The target, a thioesterase from Bacteroidota, had this sequence: MDVFELPFNQFVGIEPSPDNEYLLFLNEKDIYHNHLKTVHASAQFALAEATSGFFLISQFRELTNIFPVVRKVEIKYKKPAQGCLYSKAGFIGTERERIIKELNERKRVLISVRVLLYDSGGNNVMQADFEWFLAMK

The starting binder, a nanobody, had this one: EVQLVESGGGVVQPGGSLRLSCAASGFLLNRHLVSWVRQAPGKGPEWVSSIFNTGVLIMYADSVKGRFTISRDNSKNTLYLQMNSLRPEDTALYYCAKDNVYSGTFERSSQGTLVTVSS

In silico complex, binder last:
Amino acid sequence: MDVFELPFNQFVGIEPSPDNEYLLFLNEKDIYHNHLKTVHASAQFALAEATSGFFLISQFRELTNIFPVVRKVEIKYKKPAQGCLYSKAGFIGTERERIIKELNERKRVLISVRVLLYDSGGNNVMQADFEWFLAMK
Amino acid sequence: EVQLVESGGGVVQPGGSLRLSCAASGFLLNRHLVSWVRQAPGKGPEWVSSIFNTGVLIMYADSVKGRFTISRDNSKNTLYLQMNSLRPEDTALYYCAKDNVYSGTFERSSQGTLVTVSS
Repeated sequence: MDVFELPFNQFVGIEPSPDNEYLLFLNEKDIYHNHLKTVHASAQFALAEATSGFFLISQFRELTNIFPVVRKVEIKYKKPAQGCLYSKAGFIGTERERIIKELNERKRVLISVRVLLYDSGGNNVMQADFEWFLAMK
Repeated sequence: EVQLVESGGGVVQPGGSLRLSCAASGFLLNRHLVSWVRQAPGKGPEWVSSIFNTGVLIMYADSVKGRFTISRDNSKNTLYLQMNSLRPEDTALYYCAKDNVYSGTFERSSQGTLVTVSS
């Protein structure tokens, strides 16, 4: 099941980015607006969470029995979020090859994924750092 | 309906090169994580490489890194695998797949194209 076929992500309206620089995309919809006419923090988090999970799972396709669990998330809402939102993700303090080695040797690892959300002007509006626990079953 | 058709396989000497193609219909390659998978005789499927969008994410298995290059042409809705410095252990049936990352398995929906590396 693709990340865009998960029922909650379909409900929220999370899409592949039309801009090739970004991973995922949340189009502008009135239902996302809060009382201040900016994108609701919960909609921003839904995009960031979907991005973090998609990025993480896509990295380990050569490993078959991985069970990922989010342990902690730190969120910074940096600027008012308006219009369409775009995401980027990356590892913090580690790299894919090191994570695979740790999983193969110890069957578990704790890693952090940083998600950044941008508006159509390229402004970073939100940062979420996801602490993931990965285990091999 | 989703269809994937592979081509470009053949017999090649060690150290040689081949370019595989995978033509997709029924979905847009740039909207999905798409992967090359190979299966050697008597073995299970082995992930080779993945690409998302036009290359915002590209990944390789350690066994092929530096020798294989994944790419795609969105105007032709076609995925490519350039294979250089081929070795006998690269001998396998190669196929492409729309990657269902949450299923944890690779579901083959195509015939694939056979690559044989032998002297």

Residues were numbered sequentially along each chain, not by an antibody scheme. The site took in the target's N-terminal stretch from M1 to L6, a loop and strand from I14 to L24, and a helical face carrying F54, F55, I57 and S58. Beyond that helix lay the target's segment from R61 to I66, and R96 and E97 contributed from another helix. Every structure and outcome here was computed by a structure prediction model, and none was measured in a laboratory.

In the starting model, binder F52, V56 and L57 gathered around target L23, while binder Y102 lay between the target's N terminus and I57. Binder K98 and D99 formed salt bridges with target E5 and R61, respectively. Each variant was made from the best design so far, called the incumbent, and compared with it.

The variant F52W/K98Y/N100L was predicted to bind worse than the starting design. Binder F52 had rested against target F4, L23 and F54, K98 had paired with target E5, and N100 had touched target M1. After the changes the nanobody could not be placed with confidence, so there were no new contacts to read. Tryptophan may have crowded the hydrophobic patch, and tyrosine could not supply lysine's positive charge, but the effects of the three changes could not be separated.

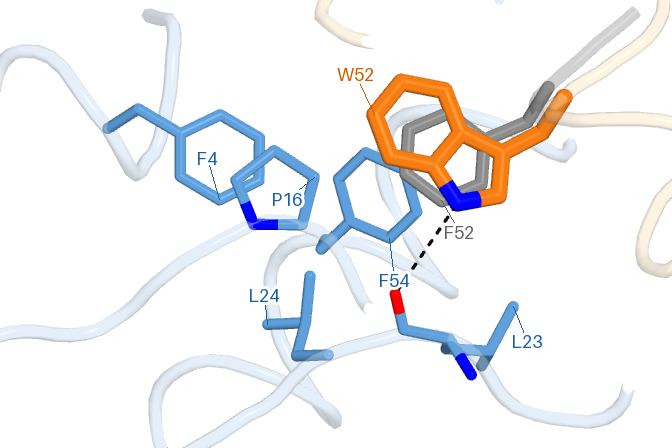
F52W is shown beside target F4, L23 and F54, with the old side chain in gray, the new one in orange and target residues in blue. Dashes in these pictures mark polar contacts in a single prediction; the description keeps to bonds found in a majority of the models.

With F52M alone, the modelled interaction got weaker. The phenylalanine's contacts with target F4, L23 and F54 gave way to an uncertain binding arrangement. Methionine kept the position hydrophobic but replaced a flat, rigid ring with a flexible chain. The result suggested that greasiness was not enough here, and that the shape of the ring suited its aromatic neighbors.

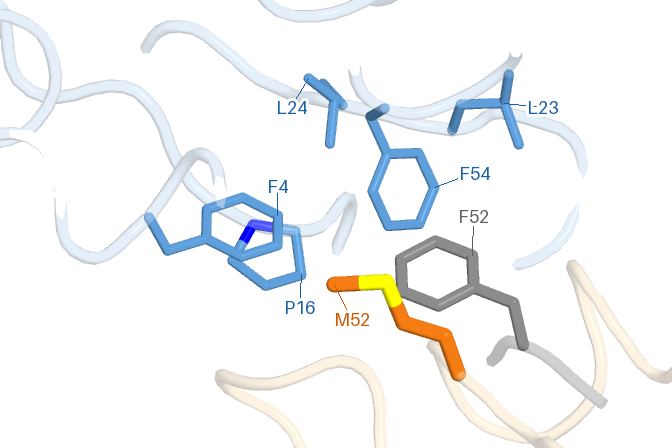
F52M is shown among target F4, P16, L23, L24 and F54.

Predicted binding was reduced for F52W/V56H/Y102F. Besides enlarging binder F52, this variant put a polar ring where V56 had touched target L23. It also removed the hydroxyl from binder Y102, which had lain against target M1, D2, V3, L6 and I57. No reliable complex emerged, so it remained open whether the conservative tyrosine-to-phenylalanine change cost anything by itself.

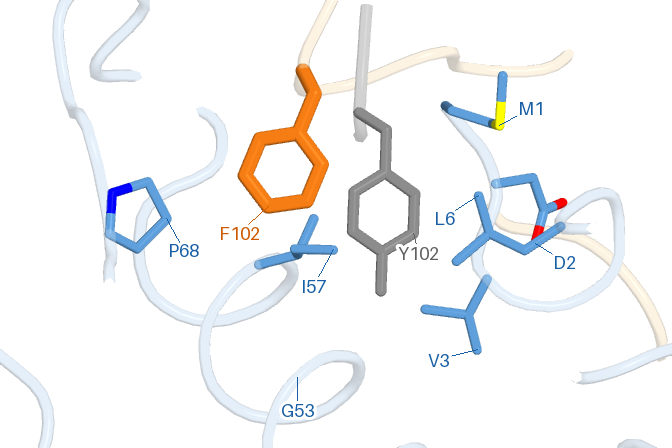
Y102F is shown with nearby target residues, including M1, D2, V3, L6 and I57.

F52W/V56N/M59Q was predicted to bind more weakly. In the incumbent, binder V56 had leaned on target L23 and binder M59 on target S58 and Q59. Both became polar amides, which generally cost more to bury unless they find hydrogen-bond partners, and the model settled on no clear pose. Every variant containing F52W had now fallen behind, which cast suspicion on the larger ring without isolating it.

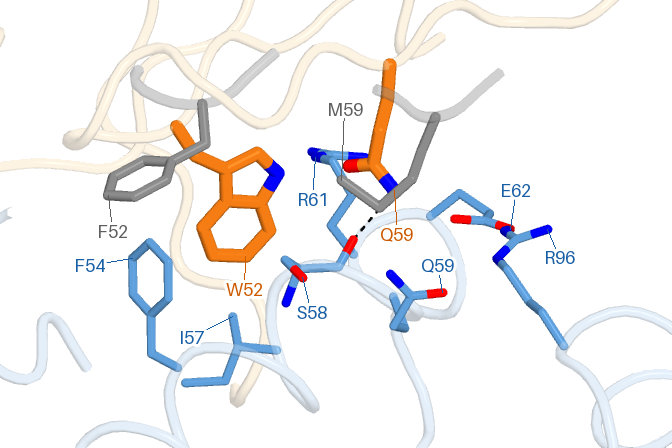
F52W and M59Q are shown with target residues including F54, S58, Q59 and R61.

For V56T, predicted affinity was lower. Threonine had nearly the shape of the valine that had contacted target L23, with a hydroxyl in place of one methyl group. That hydroxyl may have lacked a partner in this setting, although the resulting structure was too uncertain to show where it went.

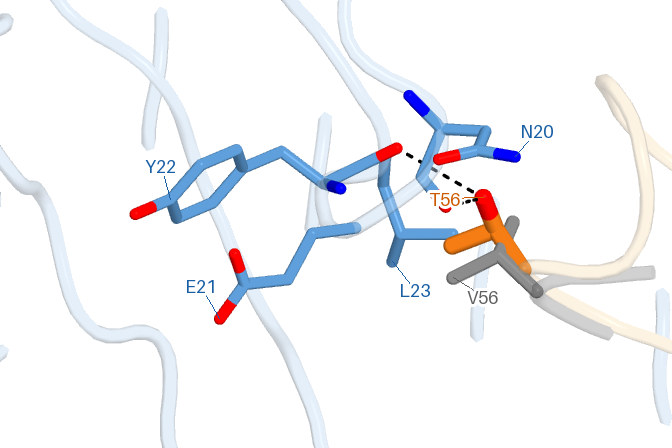
V56T is shown next to target N20, E21, Y22 and L23.

The modelled interaction got weaker with L33F/D99E/N100P. Binder L33 had sat against target F54 and S58, D99 had formed the salt bridge to target R61, and N100 had met target M1. The changes added bulk at the first position, lengthened the acid at the second and constrained the backbone at the third. Any of these could have disturbed the fit, and there was no trustworthy pose to distinguish among them.

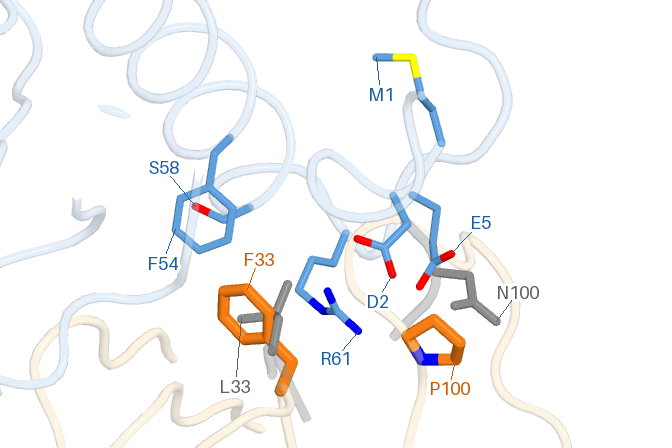
L33F and N100P are shown with target residues including M1, F54, S58 and R61.

F52L was predicted to bind worse, leaving the starting design as the incumbent. As with methionine, the contacts with target F4, L23 and F54 had no dependable replacement in the model. Two different aliphatic side chains had now fallen short as single changes, strengthening the inference that this patch favored an aromatic ring.

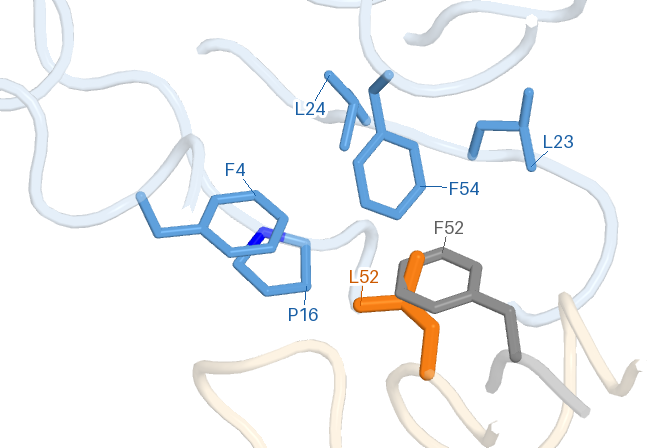
F52L is shown among target F4, P16, L23, L24 and F54.

With T105S, predicted binding was essentially unchanged, and the change was not kept. Binder T105 had only grazed target R61, and serine did the same. The methyl group that distinguished them apparently did little at the interface.

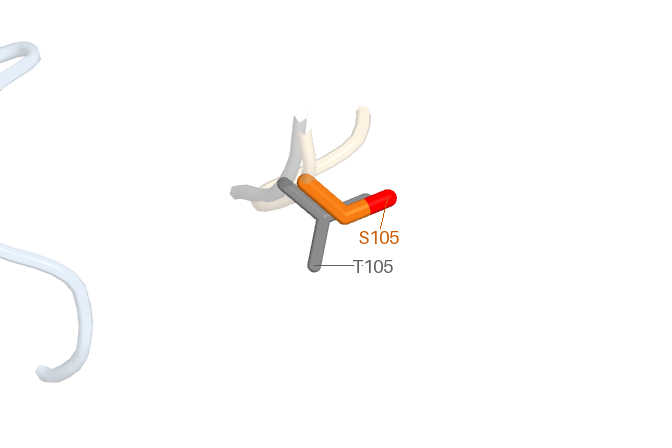
T105S is shown with no target residue close enough to be drawn.

G104Q was predicted to bind better and became the incumbent. Binder G104, with no side chain, had made only glancing contact with target R61. Glutamine reached target N65, rested against it and formed hydrogen bonds to the backbone of N65 and I66. Because this was a single change, the gain could be assigned to it. The likely reason was that a long, neutral side chain, able both to donate and to accept hydrogen bonds, engaged backbone groups that glycine could not reach.

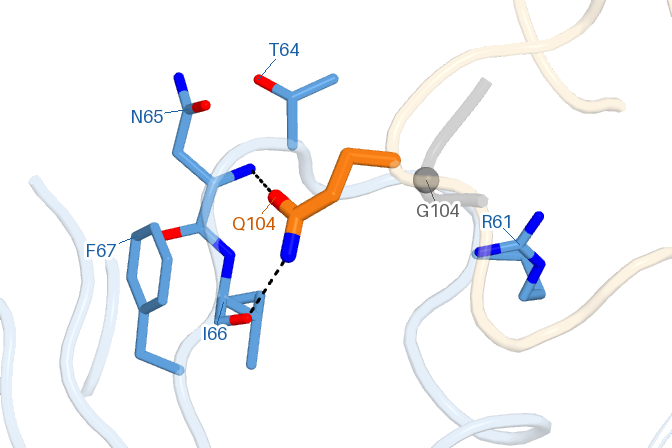
G104Q is shown beside target R61, T64, N65, I66 and F67.

Y102R, made on the G104Q background, was predicted to bind far more weakly. In this incumbent, binder Y102 had nestled against target V3, L6 and I57, all of them hydrophobic. The arginine variant could not be positioned reliably. Trading an aromatic ring for a charged group probably both removed packing and placed a charge where those neighbors could not compensate for it.

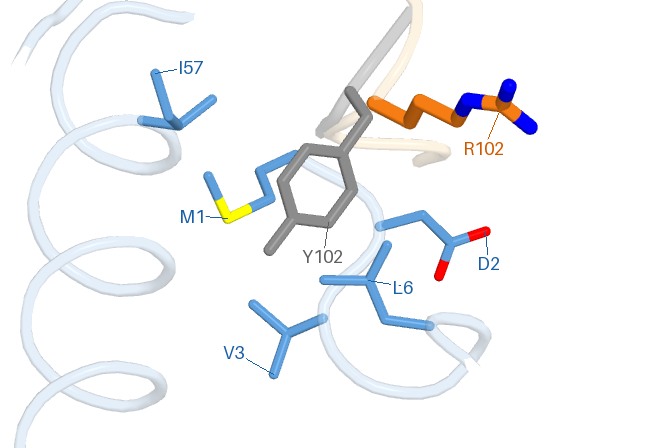
Y102R is shown with target M1, D2, V3, L6 and I57.

H32F left predicted affinity about the same and was not carried forward. Binder H32 lay against target D2 in the incumbent, and phenylalanine preserved that contact. Either ring seemed adequate in this background, despite their difference in polarity.

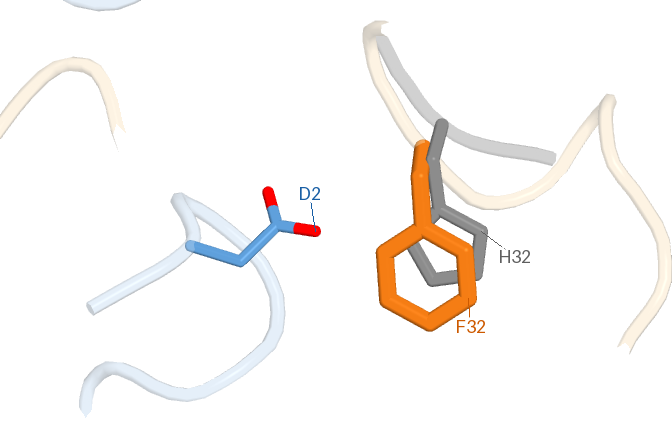
H32F is shown next to target D2.

L29F/T54E/V56T was predicted to bind far more tightly, and all three changes joined G104Q in the new incumbent. Binder position 29 made no consistent contact with the target as either leucine or phenylalanine. Binder T54 had hydrogen-bonded to target N20, whereas E54 only brushed it. Binder V56 had lain along target E21, Y22 and L23, and T56 kept the contacts with Y22 and L23 while adding a hydrogen bond to the backbone of N20.

The interface also shifted farther away. Binder Y102 gained a main-chain hydrogen bond with target M1 and contacts with target G53 and F54, while binder L33 lost its contact with target F54 and N100 lost a hydrogen bond to the backbone of target M1. V56T alone had reduced predicted binding in the starting design, so its value appeared to depend on its surroundings. One reading was that replacing T54 let T56 take over the engagement of target N20. No variant tested that directly, however, and the gain belonged to the three changes together on the G104Q background.

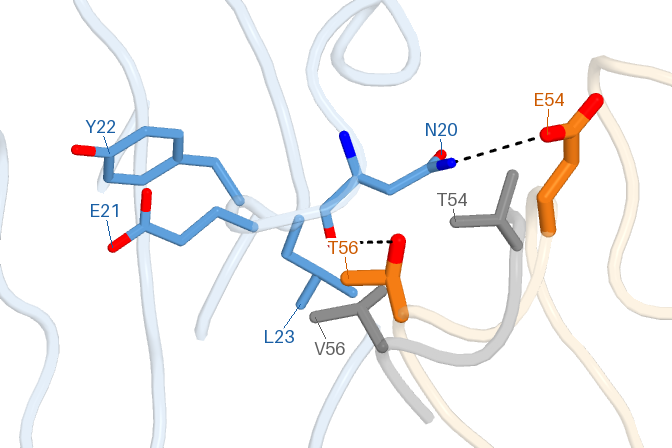
V56T and T54E are shown along target N20, E21, Y22 and L23.

Predicted binding was greatly reduced for R31V/H32L/F106W. Binder R31 had lain against target F4 and P16, but the shorter valine made no lasting contact. Binder L32 took up contacts with F4 and P16, while the hydrogen bond and packing that H32 had made with target D2 in this incumbent disappeared. Binder W106 met target R61 as F106 had. The rearrangement at positions 31 and 32 was the most visible suspect, though the earlier tolerance of H32F cautioned against blaming the lost hydrogen bond alone.

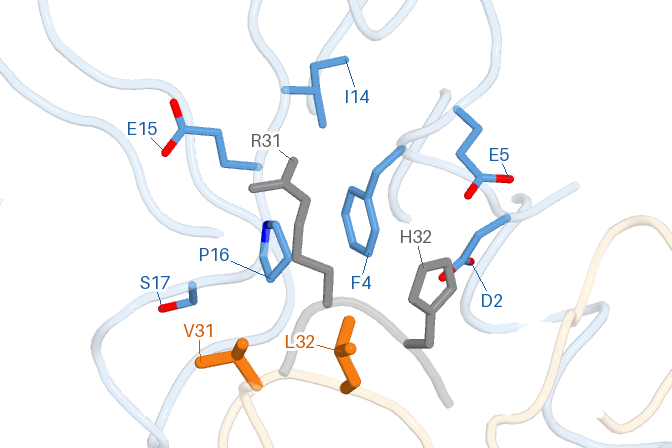
H32L and R31V are shown with target residues including D2, F4 and P16.

With N100K, the modelled interaction got much weaker. Binder N100 had sat against target M1, and the lysine variant yielded no credible docking of its own. A longer, positively charged side chain may have fitted poorly beside the target's N terminus and R61, even with target E5 in the vicinity. The contacts could not show whether size, charge or loop shape was responsible.

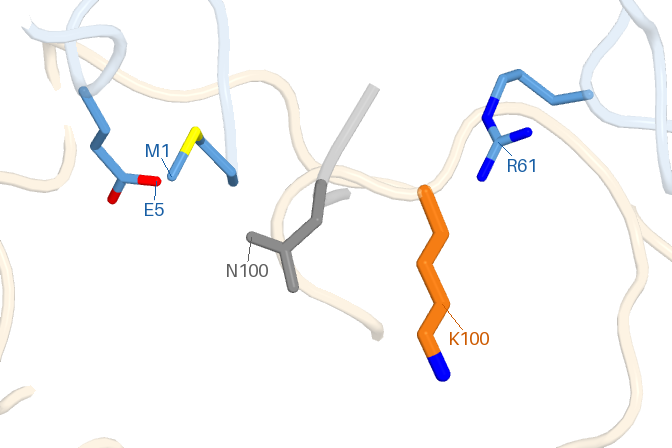
N100K, laid onto the earlier design's pose, is shown with target M1, E5 and R61.

F52M, now made on the incumbent with four changes, was predicted to bind worse. This time the model gave an interpretable complex. Binder F52 had touched target F4, P16, L23, L24 and F54, whereas methionine kept F4, P16 and F54 but lost the leucines. Binder L33 also came away from target S58. This supported the earlier inference that the phenyl ring spanned the patch more fully than an aliphatic chain did.

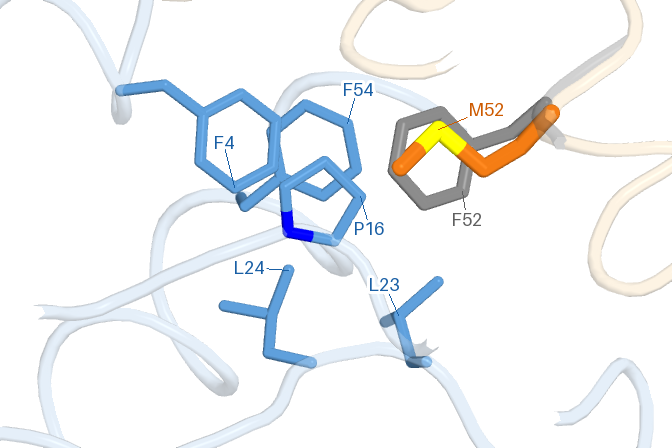
F52M is shown against target F4, P16, L23, L24 and F54.

For N30R/E54N/Q104G, predicted affinity was far lower. Binder N30 had scarcely reached target P16, and arginine found no steady partner, while N54 sat more fully against target N20 than E54 had. The return to glycine removed binder Q104's contacts with target I57 and I66, including its hydrogen bond to the I66 backbone, and left only a faint touch on R61. Elsewhere, binder L33 lost target S58 and binder V101 lost target F54 and S58, although Y102 gained a hydrogen bond to the backbone of target F54. Given the earlier G104Q result, losing glutamine probably contributed, but the other changes may have shared in the drop.

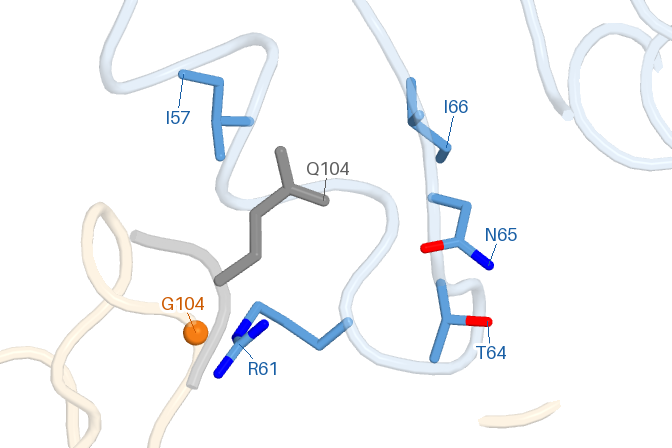
Q104G is shown with target I57, R61, T64, N65 and I66.

Q104R was predicted to bind more weakly than the incumbent. In place of glutamine's contacts with target I57 and I66, arginine formed hydrogen bonds to the backbone of target F60 and L63, and its positive charge came close to that of target R61. Binder H32 and L33 lost their contacts with target D2 and S58, respectively, and the salt bridge from binder K98 to target E5 disappeared. The new hydrogen bonds apparently did not make up for the likely repulsion and these wider losses.

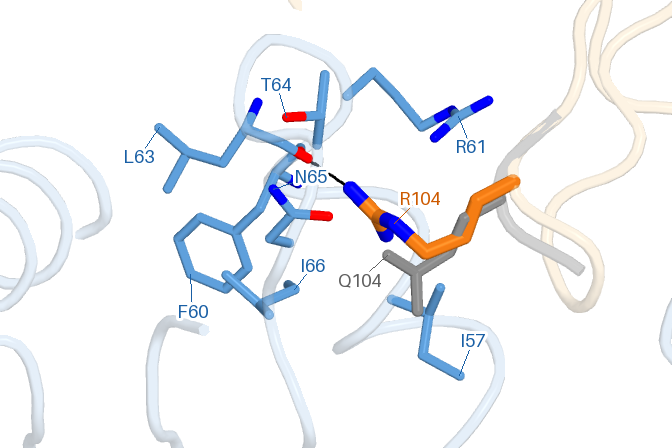
Q104R is shown with target residues including I57, F60, R61, L63 and I66.

The best design overall was L29F/T54E/V56T/G104Q, which was predicted to bind far better than the start, with moderate confidence in its modelled interface. Its sequence was: EVQLVESGGGVVQPGGSLRLSCAASGFLFNRHLVSWVRQAPGKGPEWVSSIFNEGTLIMYADSVKGRFTISRDNSKNTLYLQMNSLRPEDTALYYCAKDNVYSQTFERSSQGTLVTVSS

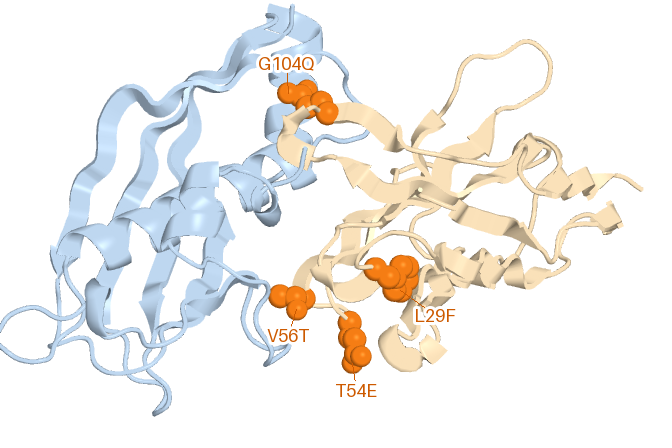
The whole final complex is shown with the target in pale blue, the binder in pale orange and the side chains that differ from the start as orange spheres.

Taken together, the predictions favored a binder with aromatic anchors on the target's hydrophobic patches and neutral polar groups reaching its backbone. Binder position 52 did best as phenylalanine, spread across target F4, P16, L23, L24 and F54. Position 102 suited tyrosine, lodged between the target's N-terminal stretch and the helix carrying I57. Position 104 favored glutamine directed at the backbone around target I66. Threonine at 56, bonded to the backbone of target N20, was favored only in the company of F29, E54 and Q104. The best design also kept binder R31 and H32 against target F4, P16 and D2, the small, neutral N100 beside target M1, and the salt bridges from K98 and D99 to target E5 and R61, although neither of those two charged binder residues was changed alone.

The predictions argued against methionine or leucine at binder position 52 and, less directly, against tryptophan there. They also disfavored leaving position 104 without a side chain or introducing positive charge at 100, 102 or 104. Serine at 105 and phenylalanine at 32 were tolerated where tried, with no predicted gain. Like charges remained close together in the final model, binder D62 near target E97 and binder K65 near target R96, and whether relieving them would improve predicted binding was left untested.